# Mutating a minibinder against a Pseudomonas DUF6957 protein

The target is a DUF6957 domain-containing protein from Pseudomonas.

Target sequence: MDKLKILAEMLRGPGLAMEGLDASPEEAAAQVAERFPGKPYCVVQDWVVFDLEMPDQVRDGLADMGQYPMMVVFLDMVHDTLSRYPIGGWARTAPMESFSESRFFETEDSVYVLIGPGQRRRATLSSIIRLPTGMDLIQ

Starting binder: MNLKNFSREEKWEVLEELVEIIEKFMDNGPRNISEYADEDYKDYTFKEILDMAIDLAEEFGLL

Predicted complex (target, then binder):
């Protein structure tokens, strides 16, 4: 029940509507492959971009790595070039390295193409890191 | 699944099953629902499982 409450707070609370890429999964895949040649990518639906609250020391550590206090949680994996995520599955990403045009969410090892409508919300780092990530599955 | 015709006892049982699926998925990483769920739930997406669980939990006043 505690885990359901965490997910409900993330997904059913107030948030800002966002529009991702208005494209088919195939069109989205072509665009990200062109924009980020050679980098693994995912196409995801039903996503939330989180602005993360964290202590200044943690934020500074991310900045030293070229990373920002943002992550995505997606609820519907459509395509994953590395087959890390099951189709129809969900996870949270690693921290952002870049986020362009409200659709290309780049992390250290992947680009997540956010298609269709989604949300932007705030969360604490301590709450969001309780969610599973694809990085755990690569091993 | 159409929960409108379920009794309160039946809805509670569904909620318990949905919560168990969600907890297993969170504990074991991103996997297909079919790896954690019995036959009744295998064709649902995680979003559908989550939406049903939240709706039922709110109905029971747990959220």
């Amino acid at each position: 029940m505690d885990k359901l409450k965490i997910l409900a707070e993330m997904l059913r609370g107030p948030g800002l509507a966002m529009e991702g890429l208005d494209a088919s999964p195939e069109e989205a895949a072509a665009q990200v492959a062109e924009r980020f040649p050679g980098k693994p990518y995912c196409v995801v639906q039903d996503w939330v971009v989180f602005d993360l609250e964290m202590p200044d020391q943690v934020r500074d550590g991310l900045a030293d790595m070229g990373q920002y206090p943002m992550m995505v949680v997606f609820l519907d994996m459509v395509h994953d070039t590395l087959s890390r995520y099951p189709i129809g599955g969900w996870a949270r990403t690693a921290p952002m390295e870049s986020f362009s045009e409200s659709r290309f969410f780049e992390t250290e090892d992947s680009v997540y193409v956010l298609i269709g409508p989604g949300q932007r919300r705030r969360a604490t780092l301590s709450s969001i890191i309780r969610l599973p990530t694809g990085m755990d599955l690569i091993q | 699944m159409n929960l409108k015709n379920f009794s309160r006892e039946e809805k509670w049982e569904v909620l318990e099953e949905l919560v168990e699926i969600i907890e297993k998925f969170m504990d074991n990483g991103p996997r297909n629902i079919s790896e954690y769920a019995d036959e009744d739930y295998k064709d649902y997406t995680f979003k559908e499982i989550l939406d049903m669980a939240i709706d039922l939990a709110e109905e029971f006043g747990l959220l």

All structures and changes in binding here are computed predictions, not measurements.

## Round 1: A53F

Binder Ala53, in helix 2, rests against target Leu4. What happens when it becomes phenylalanine?

Prediction: The variant ranks far worse and cannot be placed reliably on the target. The ring probably needs more room than this site offers. The starting binder remains the template.

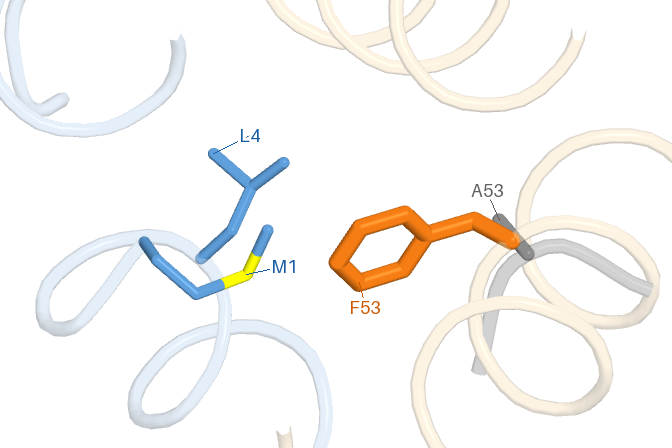
A53F near target Met1 and Leu4, with the old side chain gray, the new one orange and target residues blue. The close-ups each come from a single predicted structure, whose polar contacts are dashed; the discussion ignores those that don't recur across predictions.

## Round 2: M26W

Binder Met26, in helix 1, touches target Lys3, Leu7 and Trp90. How does tryptophan compare?

Prediction: It ranks about the same and is not kept. The ring retains target Lys3 and Leu7, adds Ile6, Arg130, Leu131 and Pro132, and loses Trp90. Broader contact alone brings no evident gain.

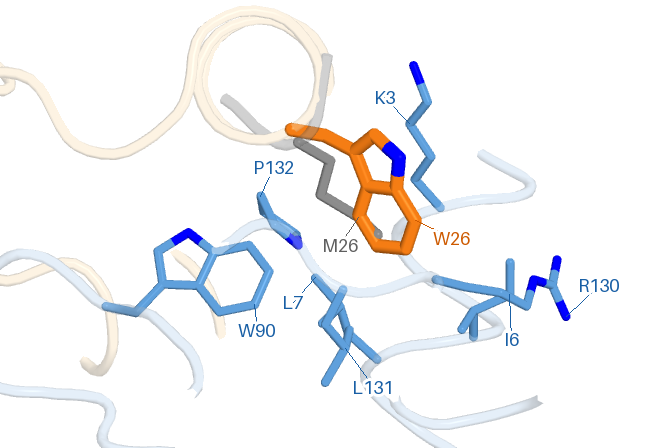
M26W among target Lys3, Ile6, Leu7, Trp90 and Arg130 to Pro132.

## Round 3: R31L

Binder Arg31, in a loop, grazes target Pro86. What does leucine do here?

Prediction: Modelled binding hardly changes, and the template stays. Leucine also just brushes Pro86, suggesting that the charge matters little.

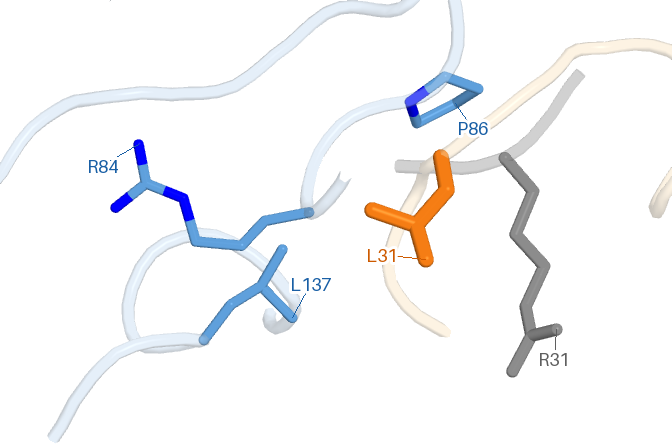
R31L near target Arg84, Pro86 and Leu137.

## Round 4: R31K

What if binder Arg31, beside target Pro86, becomes lysine instead?

Prediction: The ranking is again similar, so arginine remains. Lysine lies against target Leu137, apparently a contact of little value.

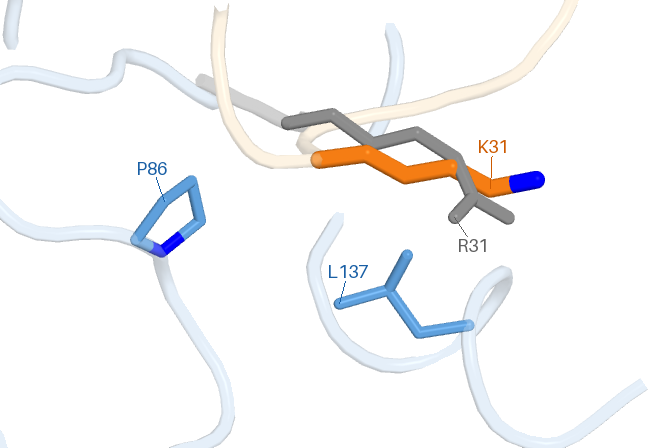
R31K with target Pro86 and Leu137.

## Round 5: I22V, D55W, L62V

Binder Ile22 (helix 1) skims target Leu4 and Leu7, binder Asp55 (helix 2) has no regular partner, and binder Leu62 (terminal loop) touches target Met1. What follows from mutating all three?

Prediction: The modelled interface is about as good, and the template stands. Binder Val22 meets target Leu4, Val62 keeps target Met1, and Trp55 finds no lasting contact. The valines seem to preserve the hydrophobic packing.

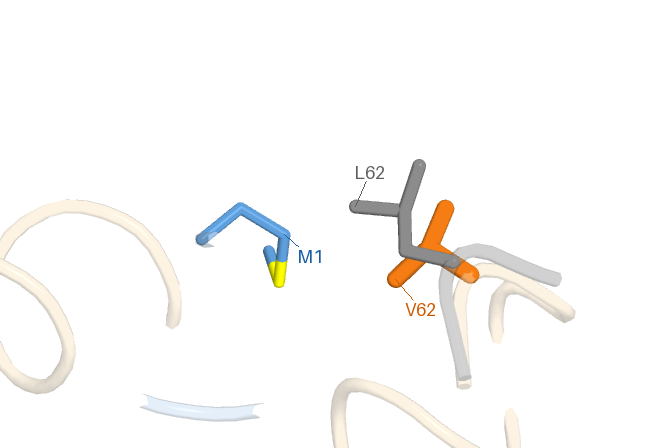
L62V beside target Met1.

## Round 6: F25Y

Binder Phe25, in helix 1, leans on target Trp90. What does adding a hydroxyl do?

Prediction: F25Y is predicted to improve binding and enters the template. Tyrosine keeps the Trp90 contact, hydrogen-bonds to that residue's backbone and reaches target Pro132. It likely helps by adding a polar anchor while preserving aromatic packing.

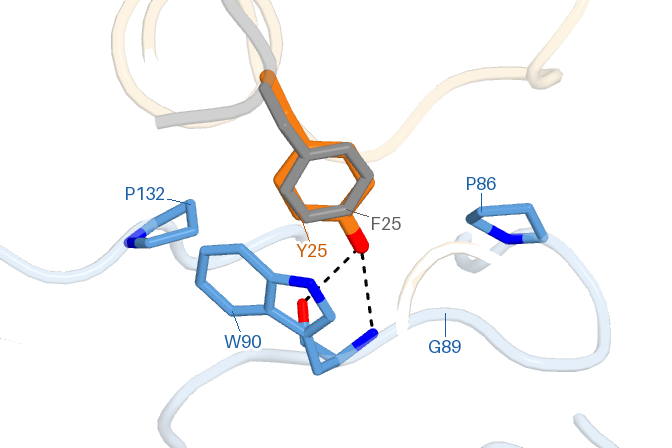
F25Y with target Pro86, Gly89, Trp90 and Pro132.

## Round 7: E23D, M26W, R31K

Binder Glu23, in helix 1, touches target Lys3 and hydrogen-bonds to the backbone of target Met1. How does shortening it play out alongside the earlier M26W and R31K?

Prediction: The trio is predicted to stabilize the complex and is carried forward. Binder Asp23 keeps target Lys3 but loses the hydrogen bond, and binder Lys31 makes only glancing contacts. Binder Trp26 now touches target Trp90 as well as Lys3, Ile6, Leu7, Arg130 and Leu131, and bonds to the Arg130 backbone. Tryptophan may fit better in this setting, but no single mutation can be credited.

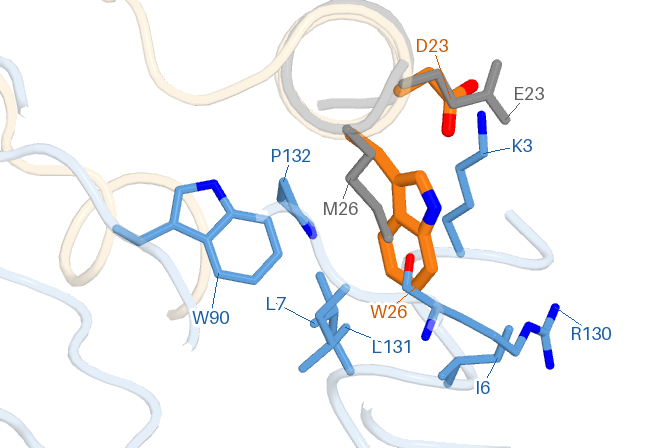
M26W and E23D near target Lys3, Leu7, Trp90 and Arg130.

## Round 8: L15F, D23F, K47W, A53S

Binder Leu15 (helix 1) grazes target Leu4, on which binder Ala53 rests, and binder Asp23 touches target Lys3. Binder Lys47 (helix 2) contacts target Asp46 and Leu75, sharing a backbone hydrogen bond with the latter. How do three aromatics and a serine fare?

Prediction: They rank far worse and are dropped. No trustworthy binding arrangement emerges. Crowding is plausible, though its source cannot be isolated.

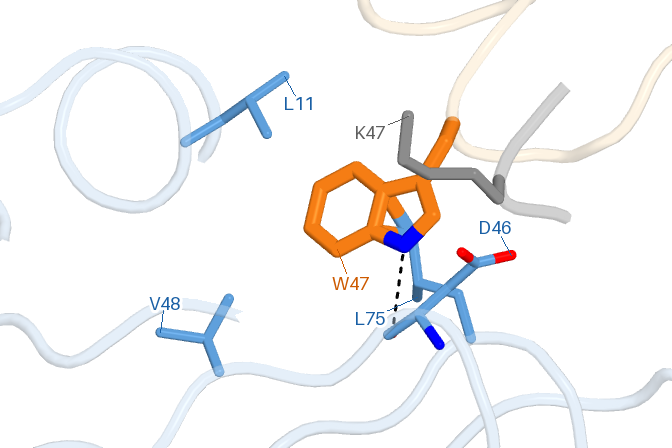
K47W near target Leu11, Asp46, Val48 and Leu75.

## Round 9: V19L, Y25P, D27E, L62H

Binder Val19 (helix 1) and Leu62 touch target Met1. Binder Tyr25 engages target Gly89 and Trp90, while binder Asp27 (helix 1) forms a salt bridge with target Lys3. What does replacing all four do?

Prediction: The modelled interface deteriorates, so the template stays. Binder Leu19 and His62 still reach target Met1, but Pro25 and Glu27 hold no target partner. Losing the aromatic anchor and salt bridge probably hurts, and proline may distort the helix.

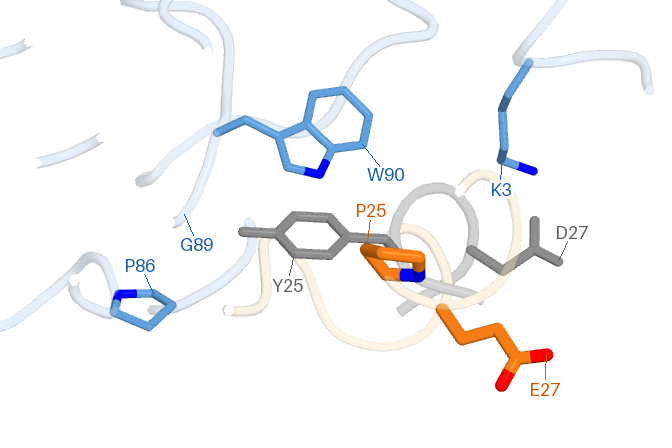
Y25P and D27E with target Lys3, Pro86, Gly89 and Trp90.

## Round 10: I21L, I22V, K47M, D51N

In binder helix 1, Ile21 has no regular contact and Ile22 skims target Leu4 and Leu7. In helix 2, Lys47 touches target Asp46 and Leu75, while binder Asp51 pairs with target Arg12. What comes of these substitutions, two of which remove charges?

Prediction: The set is predicted to boost binding and joins the template. Binder Met47 keeps both partners without the backbone bond, Asn51 hydrogen-bonds to target Arg12, Val22 meets target Leu4, and Leu21 stays uninvolved. Binder Leu50 gains target Leu11, although binder Tyr25 loses its bond to the target Trp90 backbone. Better hydrophobic packing may outweigh the polar losses.

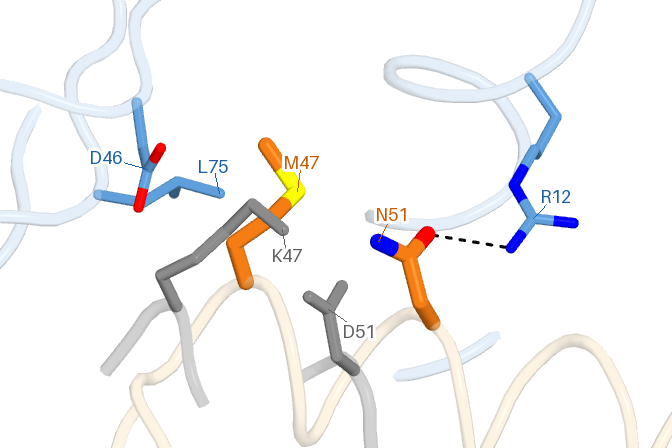
K47M and D51N with target Arg12, Asp46 and Leu75.

## Round 11: D23N, T45F, A53T

Binder Asp23 now grazes target Met1 and Lys3, binder Thr45 (loop) brushes target Asp46, and binder Ala53 abuts target Leu4. What is the effect of changing them together?

Prediction: The mutations are predicted to destabilize the complex greatly and are discarded. The binder has no dependable placement. Branched threonine may crowd target Leu4, but the other changes could contribute.

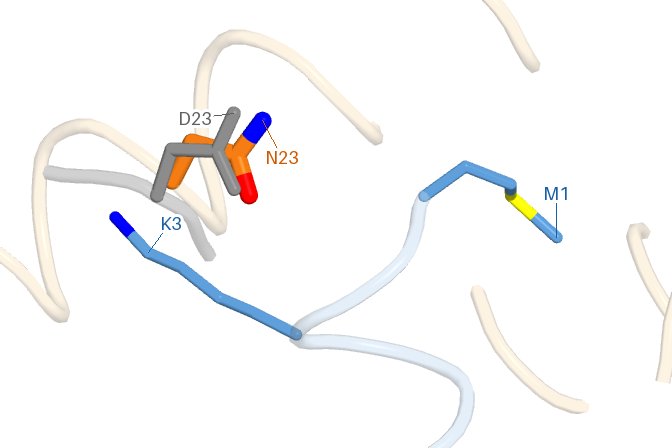
D23N near target Met1 and Lys3, with the variant overlaid on the template's pose.

## Round 12: S34I

Binder Ser34, in a loop, has no consistent target contact. Does isoleucine make a difference?

Prediction: Computed binding is essentially unchanged, and serine stays. Isoleucine finds no partner either, probably being too distant.

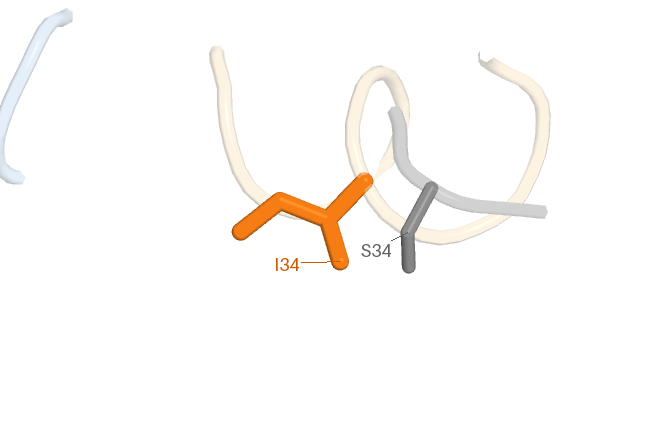
S34I, with no target residue close enough to draw.

## Round 13: W26Y, M47W, I54Y

Binder Trp26 spans target Lys3, Ile6, Leu7, Trp90, Leu131 and Pro132. Binder Met47 touches target Asp46 and Leu75, and binder Ile54 (helix 2) touches target Leu4, Ala8 and Arg12. How do these aromatic replacements rank?

Prediction: Far worse, leaving the template intact. Binder Tyr26 loses target Ile6, Trp90 and Pro132; Trp47 trades target Asp46 for Leu11 and Arg12; and Tyr54 loses target Leu4. Binder Glu58 also loses its salt bridge to target Arg12. Position 26 may be underfilled while helix 2 is crowded.

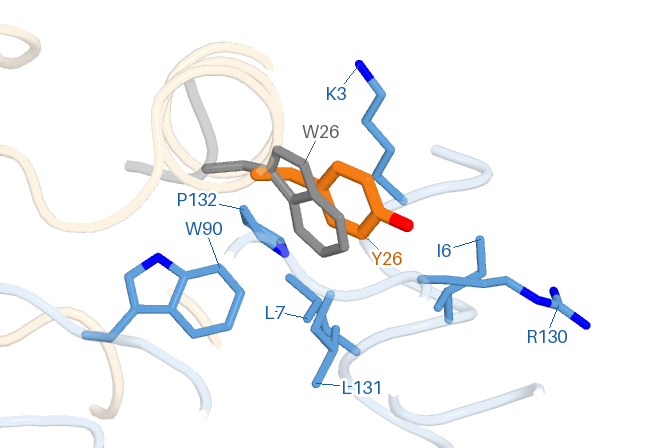
W26Y among target Lys3, Ile6, Leu7, Trp90, Leu131 and Pro132.

## Round 14: D23Y, K31H, I54Q

Binder Asp23 skims target Met1 and Lys3, binder Lys31 grazes target Pro86, and binder Ile54 sits against target Leu4, Ala8 and Arg12. What do tyrosine, histidine and glutamine bring?

Prediction: They are predicted to impair binding severely and are not kept. With no reliable placement, contacts cannot explain why, though polar glutamine may suit the hydrophobic site poorly.

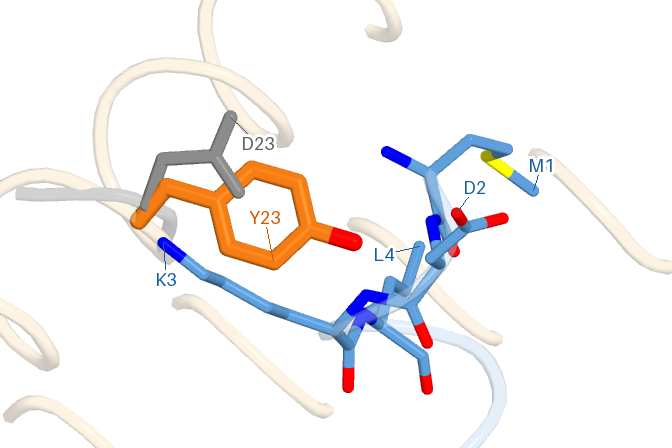
D23Y near target Met1 to Leu4, with the variant overlaid on the template's pose.

## Round 15: D40K

Binder Asp40, in a loop, has no stable target partner. What does reversing its charge do?

Prediction: The variant ranks better and becomes the template. Lysine also lacks a partner, so contacts do not explain the gain.

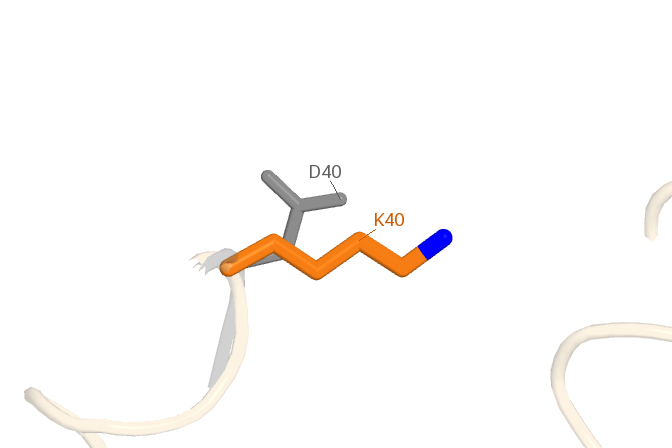
D40K, with no target residue near enough to show.

## Round 16: D27L

Binder Asp27 forms a salt bridge with target Lys3. How does leucine compare?

Prediction: It is predicted to diminish binding, so aspartate stays. Leucine makes no lasting contact, and binder Asp23 also loses target Lys3. The lost charge pairing is the likely cause.

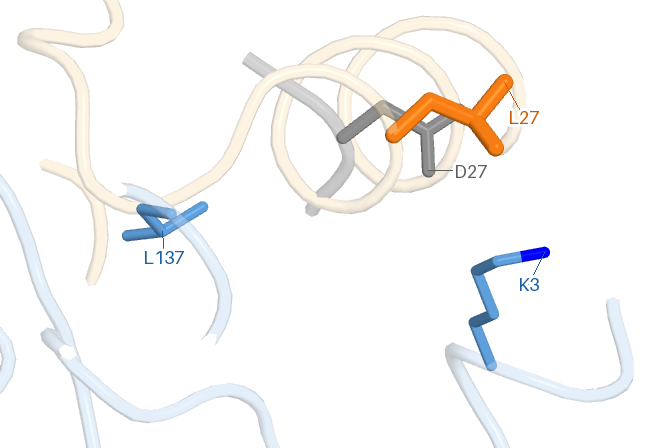
D27L with target Lys3 and Leu137.

## Round 17: D27Y, D55N, E58I, L62M

Binder Asp27 pairs with target Lys3, binder Asp55 and Glu58 (helix 2) both now pair with target Arg12, and binder Leu62 touches target Met1. What happens when all four change?

Prediction: The modelled interface deteriorates sharply, and the template stands. Binder Tyr27 still touches target Lys3 and Met62 keeps target Met1, but Asn55 and Ile58 disengage. Binder Tyr25 loses hydrogen bonds to target Gly88 and Trp90. The missing salt bridges probably account for much of the decline.

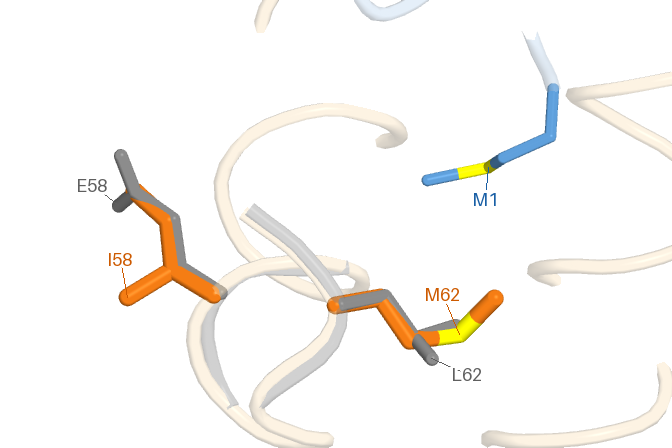
L62M and E58I with target Met1, the old binder overlaid on the new pose.

## The final design

The best design is the round 15 template, which ranks far better than the start and has a confidently predicted interface. It carries I21L, I22V, E23D, F25Y, M26W, R31K, D40K, K47M and D51N.

Final binder: MNLKNFSREEKWEVLEELVELVDKYWDNGPKNISEYADEKYKDYTFMEILNMAIDLAEEFGLL

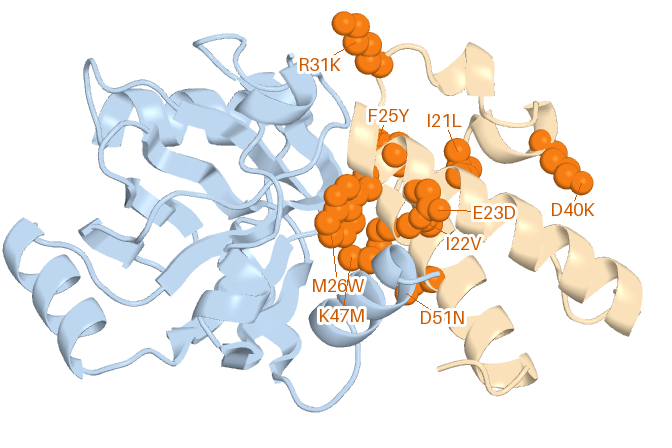
The final complex, with the target pale blue, the binder pale orange and mutated side chains as orange spheres.

## What this target wants

In binder helix 1, the predictions favor tyrosine at 25 for packing and hydrogen bonding around target Gly88 and Trp90, and aspartate at 27 for target Lys3. Tryptophan at 26 covers a broad patch around target Leu7, although it was neutral alone.

In helix 2, they favor a small Ala53 against target Leu4 and nonaromatic hydrophobic residues at 47, 50 and 54, facing target Leu75, Leu7, Leu11 and Ala8. Binder Asn51 and the acidic Asp55 and Glu58 surround target Arg12, while binder Val19, Leu62 and Leu63 cover target Met1.

The predictions argue against bulk at binder position 53 and against removing the acid at 27. Less certainly, since these came in combinations, they disfavor proline at 25, aromatics at 23 or 47, tyrosine or glutamine at 54, and losing the acids at 55 and 58.